Researcher: The starting design is an antibody Fv against a DUF951 domain-containing protein from Bacillota. How does it sit?

Target: MTSYQLDDIVQLKKPHACGANAWRIIRMGMDIRIKCQSCGHSVLIPRSRFERLLRKVLVPSGSQDGAGE

Starting design: VH: EVQLVESGGGLVQPGGSLRLSCVASGLSLDDPAVSWVRQAPGKGLEWVSAIWGEDGEIYYSDSVKGRFTISRDSSMNTLYLQMDSLRVEDTAVYFCARLGRSYYGGGYYNRAGFEYWGQGTLVTVSS VL: QSVVTQPPSVSAAPGQKVTISCSGGSFNIGVTVVSWYQQLPGTAPKLLIYDNNKRPSGIPDRFSGSKSGTSATLDITGLQTGDEADYYCGTKDIKTDSWVFGGGTKLTVL

Predicted starting complex, target first:
Amino acid sequence: MTSYQLDDIVQLKKPHACGANAWRIIRMGMDIRIKCQSCGHSVLIPRSRFERLLRKVLVPSGSQDGAGE
Amino acid sequence: EVQLVESGGGLVQPGGSLRLSCVASGLSLDDPAVSWVRQAPGKGLEWVSAIWGEDGEIYYSDSVKGRFTISRDSSMNTLYLQMDSLRVEDTAVYFCARLGRSYYGGGYYNRAGFEYWGQGTLVTVSS
Amino acid sequence: QSVVTQPPSVSAAPGQKVTISCSGGSFNIGVTVVSWYQQLPGTAPKLLIYDNNKRPSGIPDRFSGSKSGTSATLDITGLQTGDEADYYCGTKDIKTDSWVFGGGTKLTVL
């Protein structure tokens, strides 16, 4: 199971209708809100559905070039 | 009718400041992304800064971080760029741009492309 | 220097076809989409292609876009003298959270 957290940029098994497949997780709760990183469209999907669609984390939250730790 | 009109450009010395404005009519600047894009004389397009989507997330290019501040006034339908600590390399025409939208039955999708552009305003930084 | 690259110039005769490439990487074109812009001398850029291959209303179908892997192309067929302009690709880089444009391609017709 791929772990994920708020502000991760993730790839899903199916791309957005615009053709992009990079989503930032912008809200977490019973549902997950994700924002397309090309067109900015956001969707709210049930957490269980999100977990089944999740392919991988592309850019983990808090990753920084040159920053400590 | 859709229109973006930039203003506030001019001649300024290095280290000086300017504030650019972009007034929109016929479209909202609240969503999707709205950007400043600049073009130095004889050079290509360079993205400067954006406000992205309903959550208003703000982005800057590395070349302007810490010196420029983007902001938006929804009641005036106006995008701003406060430019401080100006350098000669900031000399450019500054364009305001917004992503387009596609409409379908019960809603819309954002287009991943800047469909609306102003005419630009010239900023010259010279000693 | 731009994180996505374009040839600096291309040329062809009226009526012919040109292809303009846009090369990027796995954190931009590879996971996002490409837009294309035409800039006639002394004017603001004009959107030709969004979402890799879609045209806004009013853009003729002799302009077409495609994406494969980390690269994209703009094809222009039936070249006209009025197509002489600079052409830019654009995309978003998710590593730097930046919109990026290619360096531009000057198209000369004949």
């Amino acid at each position: 199971m791929t772990s994920y957290q708020l502000d991760d940029i993730v790839q899903l098994k199916k791309p957005h209708a615009c053709g992009a497949n990079a989503w930032r997780i912008i809200r977490m709760g019973m549902d997950i809100r994700i924002k397309c990183q090309s067109c900015g469209h956001s969707v709210l999907i049930p957490r269980s559905r999100f977990e089944r669609l999740l392919r991988k984390v592309l850019v983990p939250s808090g990753s920084q070039d040159g920053a400590g730790e | 009718e859709v229109q973006l009109v930039e203003s506030g450009g001019g001649l300024v010395q290095p280290g000086g400041s300017l504030r650019l404005s972009c007034v929109a009519s016929g479209l909202s600047l609240d969503d999707p992304a709205v950007s400043w894009v600049r073009q130095a004389p004889g050079k290509g397009l360079e993205w400067v800064s954006a406000i992205w989507g309903e959550d208003g997330e703000i982005y800057y290019s590395d070349s302007v971080k810490g010196r420029f501040t983007i902001s938006r006034d929804s009641s005036m339908n106006t995008l701003y760029l406060q430019m401080d600590s100006l350098r000669v390399e900031d000399t450019a025409v500054y364009f305001c741009a917004r992503l387009g939208r596609s409409y379908y039955g019960g809603g819309y999708y954002n287009r991943a492309g800047f469909e609306y552009w102003g005419q630009g305003t010239l900023v010259t930084v010279s000693s | 220097q731009s994180v996505v690259t374009q040839p600096p110039s291309v040329s062809a005769a009226p009526g012919q076809k040109v292809t303009i490439s846009c090369s990027g990487g796995s954190f931009n074109i590879g996971v996002t989409v490409v837009s294309w812009y035409q800039q006639l001398p002394g004017t603001a850029p004009k959107l030709l292609i969004y979402d890799n291959n879609k045209r806004p209303s009013g853009i003729p179908d002799r302009f077409s876009g495609s994406k494969s892997g980390t690269s994209a192309t703009l094809d222009i067929t039936g070249l006209q003298t009025g197509d002489e302009a600079d052409y830019y690709c654009g995309t978003k880089d998710i590593k730097t959270d930046s919109w990026v444009f290619g360096g531009g391609t000057k198209l000369t017709v004949l």

Modeller: Every structure here is predicted, and binding is inferred from those structures, never measured. Numbering runs sequentially along each chain.

Heavy-chain W52 lies along target K35 and Q37 to G40, while heavy-chain L99, N110 and A112 gather around target C39. Light-chain I94 nestles against target I9, A22, Q37, L58 and V59. Salt bridges join heavy-chain D55 to target K35 and light-chain D97 to target R24.

Researcher: Does light-chain I94Q retain less affinity than the starting design?

Modeller: Yes, it is predicted to retain far less. No reliable pose emerges, but polar glutamine in CDR-L3 probably suits that largely hydrophobic patch poorly.

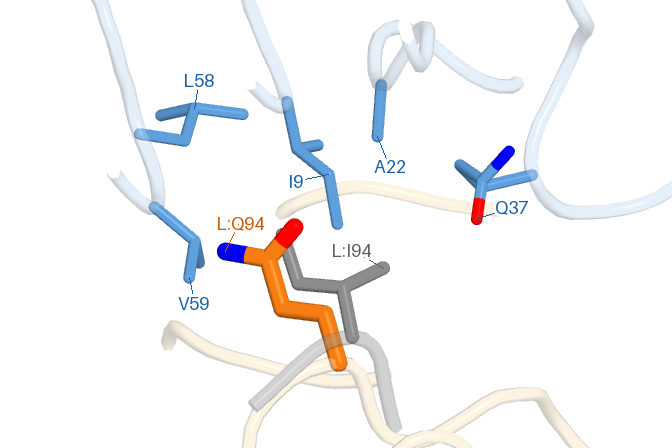
Light-chain I94Q overlaid on the earlier pose, with the old side chain gray, the new orange, and target I9, A22 and L58 blue. In every panel, a dashed line is a polar contact in that particular model; the text counts only contacts that most of the models share.

Researcher: What would you anticipate from heavy-chain Y109H/light-chain I94P?

Modeller: A predicted decline. Heavy-chain position 109 makes no lasting contact either way. The shorter proline keeps target I9, A22 and Q37 but loses L58 and V59, and the heavy-chain D55 salt bridge disappears. Lost packing may contribute, though neither edit is isolated.

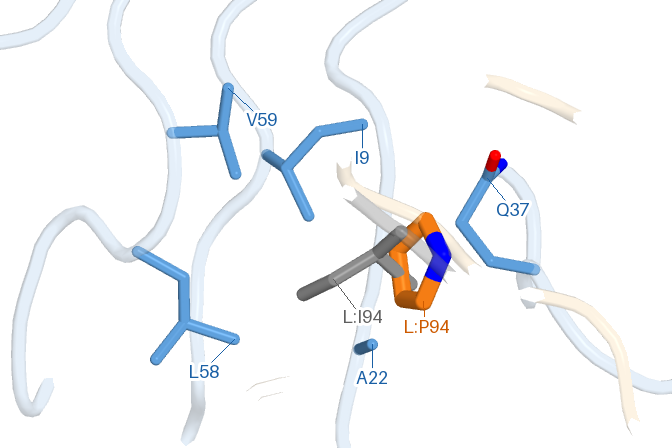
Light-chain I94P beside target I9, A22, Q37, L58 and V59.

Researcher: Does heavy-chain G53P/R111Y leave affinity intact?

Modeller: No, predicted affinity drops sharply. The original residues only graze target K35 and C39, respectively, and the variant cannot be placed confidently. Proline might distort CDR-H2 next to heavy-chain W52.

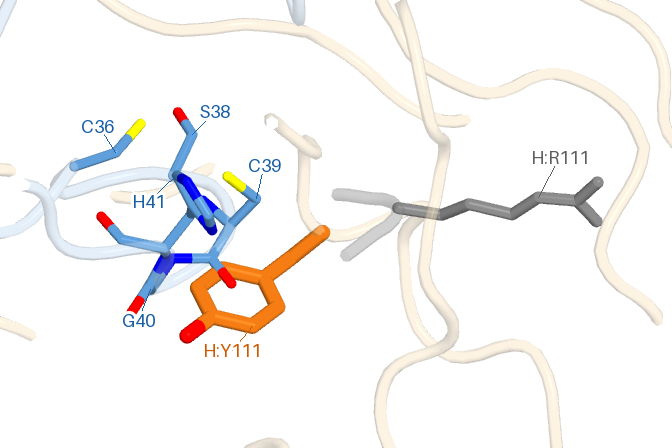
Heavy-chain R111Y overlaid on the earlier pose near target C39 and H41.

Researcher: Does heavy-chain A112S/light-chain I94Y retain less affinity?

Modeller: Yes, far less in the prediction, with no dependable pose. Alanine originally rests against target S38 and C39, and isoleucine against the hydrophobic patch. Both replacements add size and polarity, so either could interfere.

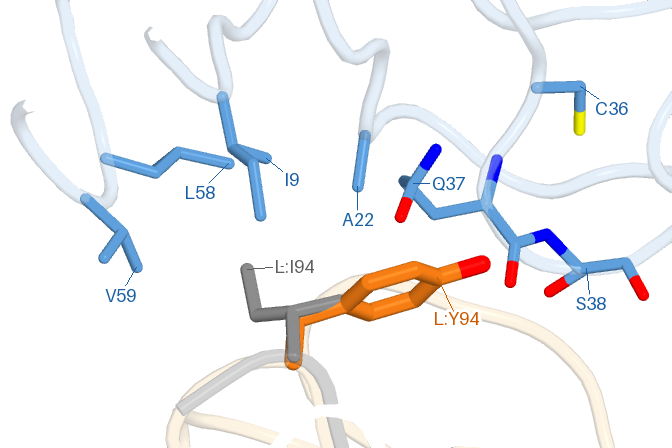
Light-chain I94Y overlaid on the earlier pose near target I9, A22 and Q37.

Researcher: What do you expect from light-chain F27M/D51Y?

Modeller: A decline in modelled binding. Methionine only brushes target V59, where phenylalanine sits firmly. Tyrosine keeps aspartate's contact with target C18. Light-chain V33 also reaches C18 but loses its backbone hydrogen bond to target S38, a possible further cost.

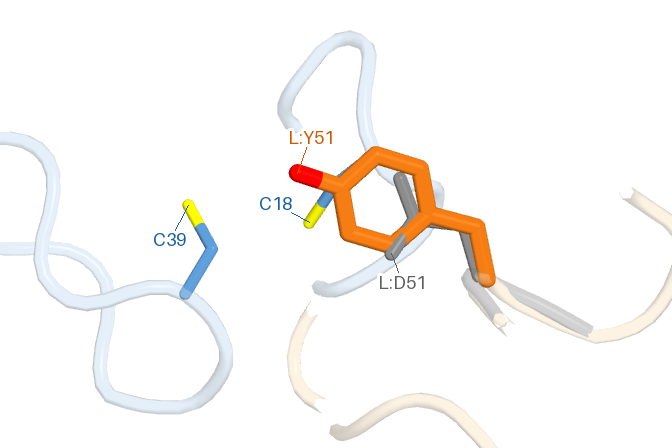
Light-chain D51Y beside target C18 and C39.

Researcher: Does light-chain I94F alone preserve affinity?

Modeller: No, computed affinity falls steeply, and the pose is uncertain. Hydrophobicity seems insufficient: the patch around target I9 and A22 probably fits branched isoleucine better than a broad ring.

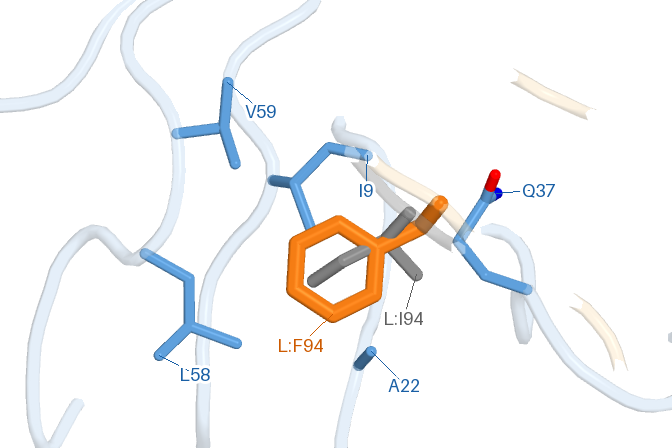
Light-chain I94F overlaid on the earlier pose near target I9, A22 and L58.

Researcher: Does heavy-chain A112F/light-chain V33G hold less affinity?

Modeller: Yes, it is predicted to hold less, without a trustworthy pose. Phenylalanine may crowd alanine's place against target S38 and C39, while glycine removes the side chain touching target G19 and A20.

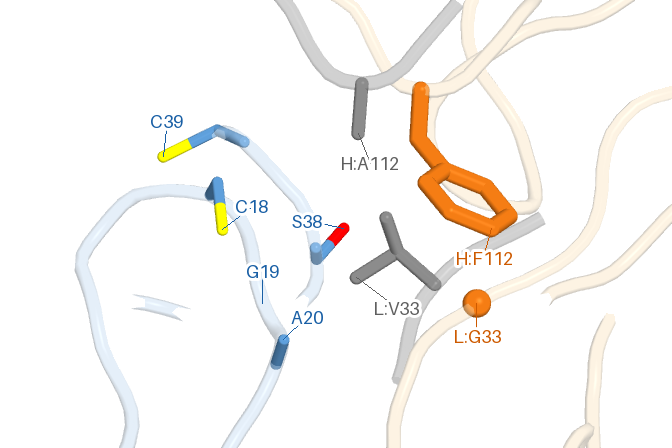
Light-chain V33G and heavy-chain A112F with target G19, A20, S38 and C39.

Researcher: What would you anticipate from heavy-chain R111Y/light-chain V31Q?

Modeller: Essentially no predicted change, so neither is kept. Tyrosine, like arginine, skims target C39. Glutamine preserves the backbone bond to target N21 and contact with L58, trading A22 packing for a hydrogen bond to Q11. This tolerance makes heavy-chain G53P the likelier culprit earlier.

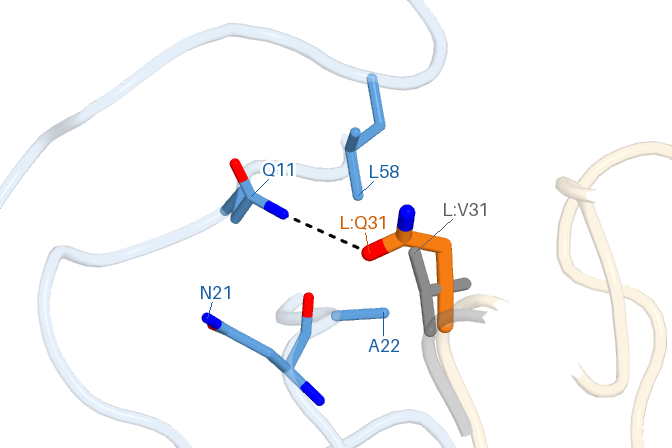
Light-chain V31Q beside target Q11, N21, A22 and L58.

Researcher: Does heavy-chain Y108I/light-chain T32R leave affinity intact?

Modeller: No, modelled affinity drops greatly, and no convincing pose remains. The tyrosine has no persistent contact, while threonine lightly touches target A20 and S38. Long, charged arginine may lack room there.

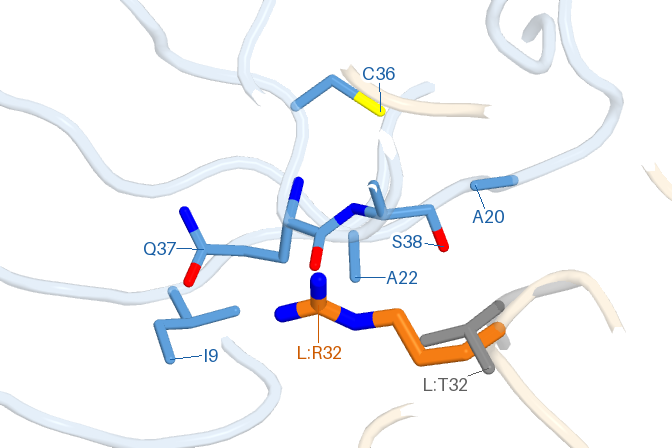
Light-chain T32R overlaid on the earlier pose near target A20 and S38.

Researcher: Does heavy-chain L99I/light-chain D97L retain less affinity?

Modeller: No, it is expected to retain about the same, so the starting design stays. Isoleucine loosens contact with target C39, and light-chain K92 loses its bond to the target Q37 backbone. Light-chain L97 gives up the target R24 salt bridge and meets Q64. Heavy-chain E57 pairs with R24 instead, perhaps compensating.

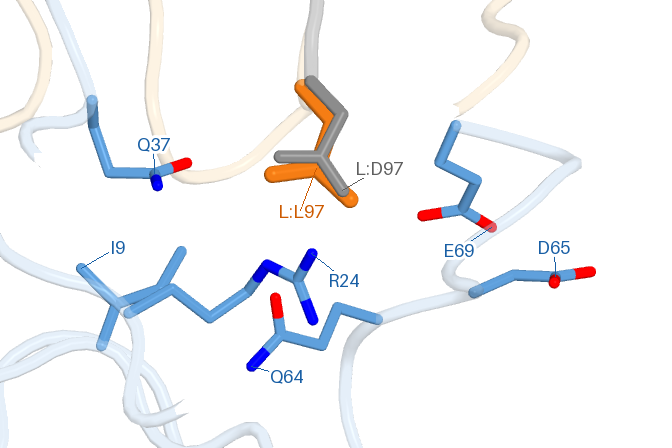
Light-chain D97L beside target R24 and Q64.

Researcher: What do you expect from light-chain V33A?

Modeller: A large predicted improvement, making this the best design so far. This CDR-L1 residue keeps its backbone bond to target S38, while its packing shifts from G19 and A20 to C18. A lone methyl group probably lets that target loop settle more comfortably.

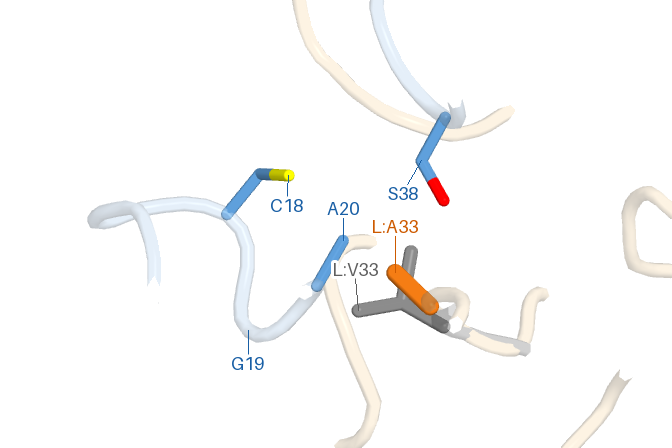
Light-chain V33A beside target C18, G19, A20 and S38.

Researcher: With that carried forward, does heavy-chain Y59H/L99E leave affinity intact?

Modeller: No, predicted affinity drops sharply. Histidine loses tyrosine's faint contact with target K35, glutamate only grazes C39, and heavy-chain W52 loses target S38. Light-chain K54 gains a bond to target A17, but putting charge in leucine's place may cost more.

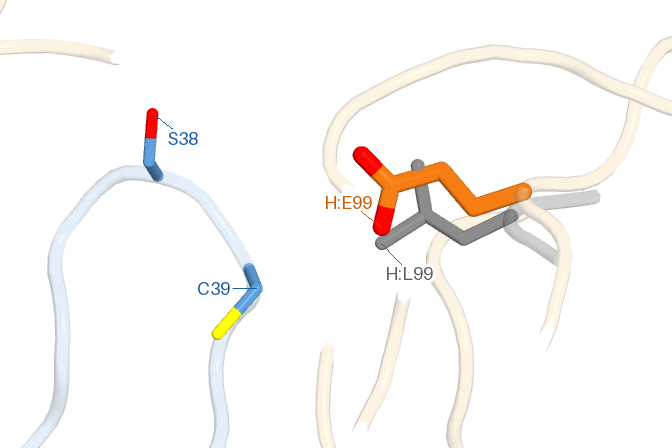
Heavy-chain L99E beside target S38 and C39.

Researcher: Does heavy-chain E54D/L99M retain less affinity than the best design so far?

Modeller: No, it is predicted to hold more, and both edits stay. Where glutamate hydrogen-bonds to target S42, the shorter aspartate bonds to H41 and the backbones of G40 and S42. Methionine maintains nonpolar contact with target C39. Heavy-chain D55 also meets target I26, and heavy-chain Y59 bonds to target K35. CDR-H2 seems better seated, though either edit could be responsible.

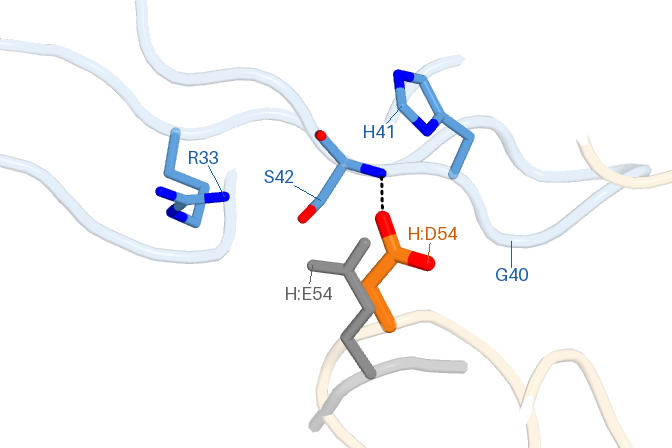
Heavy-chain E54D beside target G40, H41 and S42.

Researcher: What would you anticipate from light-chain D51M/K95Y?

Modeller: A steep predicted decline. Methionine still meets target C18, and tyrosine hydrogen-bonds to target S63 and Q64, which lysine hardly reaches. Light-chain A33 loses target C18, but contacts mostly grow, so they explain this step poorly.

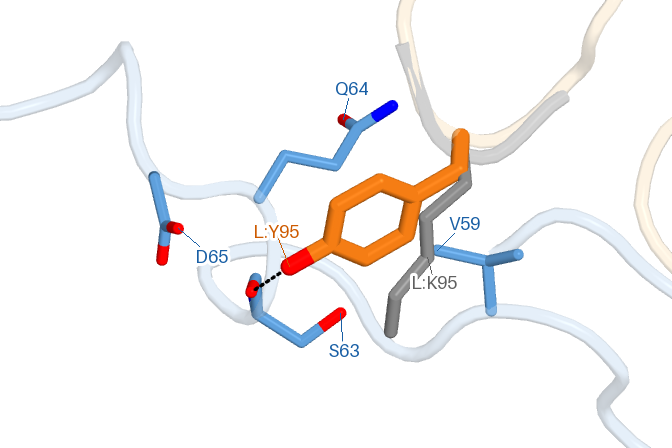
Light-chain K95Y beside target S63 and Q64.

Researcher: Does light-chain A33L/T96Y preserve affinity?

Modeller: No, computed affinity falls greatly. Leucine touches target S38 but loses alanine's backbone bond there and its C18 contact, suggesting crowding. Tyrosine reaches target A67, whereas threonine has no regular partner. Heavy-chain W52, D54 and D55 each lose a contact too.

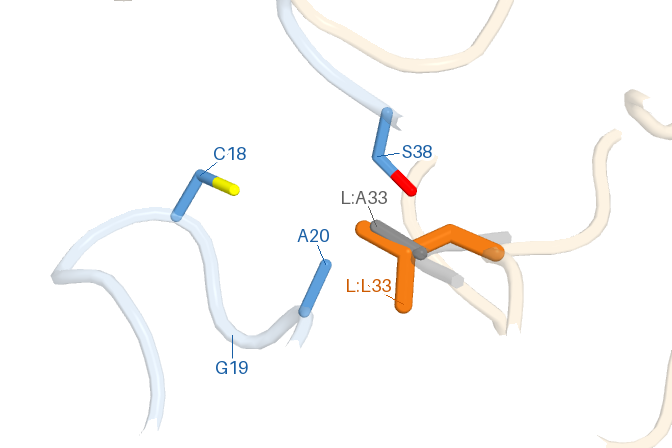
Light-chain A33L beside target C18 and S38.

Researcher: Does light-chain D51G/K92R retain less affinity?

Modeller: No, it holds more in the prediction, and both edits are kept. Arginine retains lysine's hydrogen bond to target Q37 and adds one to its backbone. Glycine eases off target C18, perhaps making room, as light-chain A33 now touches target G19 and light-chain N52 bonds to its backbone. These gains apparently outweigh lost heavy-chain contacts with target H41 and I26.

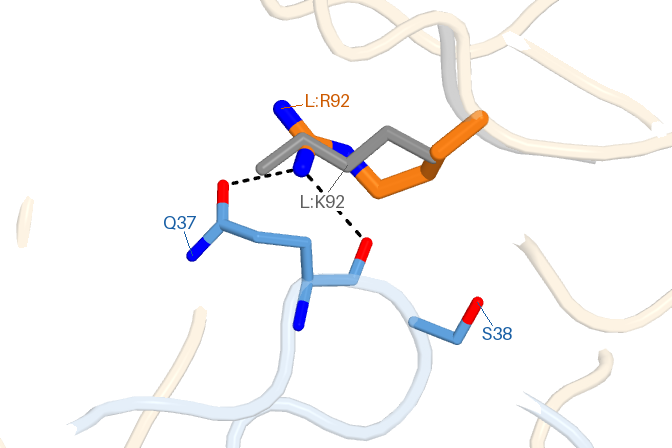
Light-chain K92R beside target Q37 and S38.

Researcher: What do you expect from heavy-chain Y59F/light-chain D97F?

Modeller: Essentially no change in predicted binding, so neither stays. The hydroxyl bond to target K35 and aspartate's bridge to R24 disappear. Heavy-chain E57 bridges to both, and light-chain F97 lies against target I9, Q64 and A67, plausibly balancing the losses.

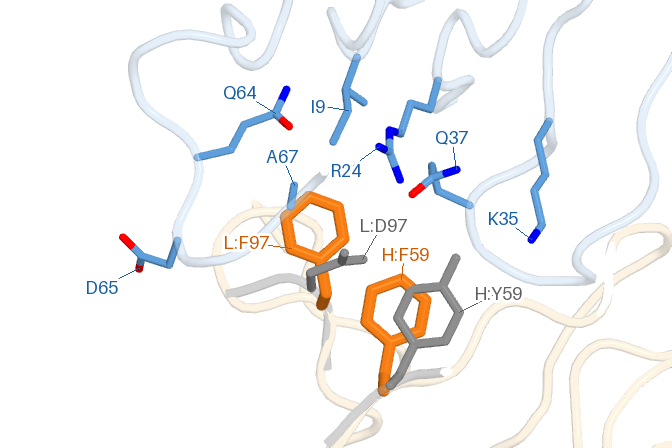
Light-chain D97F and heavy-chain Y59F with target I9, R24, K35 and Q64.

Researcher: Which design is best overall?

Modeller: The one carrying heavy-chain E54D/L99M and light-chain V33A/D51G/K92R. It is predicted to bind far better than the start, with a confidently modelled interface.

Final design: VH: EVQLVESGGGLVQPGGSLRLSCVASGLSLDDPAVSWVRQAPGKGLEWVSAIWGDDGEIYYSDSVKGRFTISRDSSMNTLYLQMDSLRVEDTAVYFCARMGRSYYGGGYYNRAGFEYWGQGTLVTVSS VL: QSVVTQPPSVSAAPGQKVTISCSGGSFNIGVTAVSWYQQLPGTAPKLLIYGNNKRPSGIPDRFSGSKSGTSATLDITGLQTGDEADYYCGTRDIKTDSWVFGGGTKLTVL

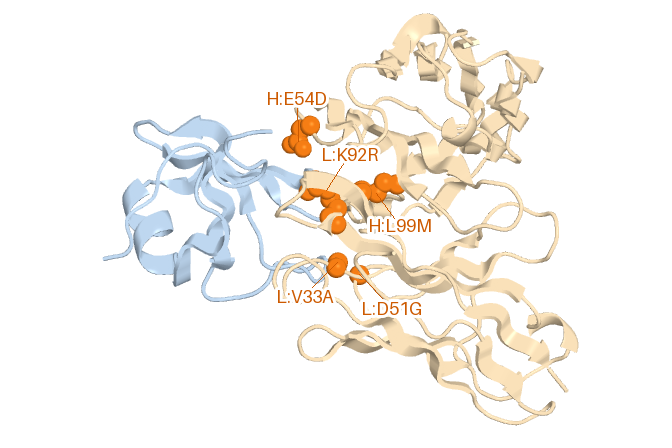
The final complex, with the target pale blue, the binder pale orange and side chains that differ from the start as orange spheres.

Researcher: What does this target want from a binder?

Modeller: The predictions favor a close fit around target K35 to G40: aromatic heavy-chain W52 along it, nonpolar heavy-chain M99 and hydrogen-bonding N110 at target C39, and light-chain R92 donating bonds to target Q37. They favor branched light-chain I94 on the hydrophobic patch, small light-chain A33 and G51 facing target C18 and G19, and short, polar heavy-chain D54 near target S42. Among the kept edits, only the alanine is supported in isolation. Target R24 and K35 have acidic partners, though the partner for R24 can vary.

They disfavor glutamine or a ring at light-chain position 94. Paired edits also caution against bulk at light-chain positions 32, 33 and 51, charge at heavy-chain 99, and proline at heavy-chain 53.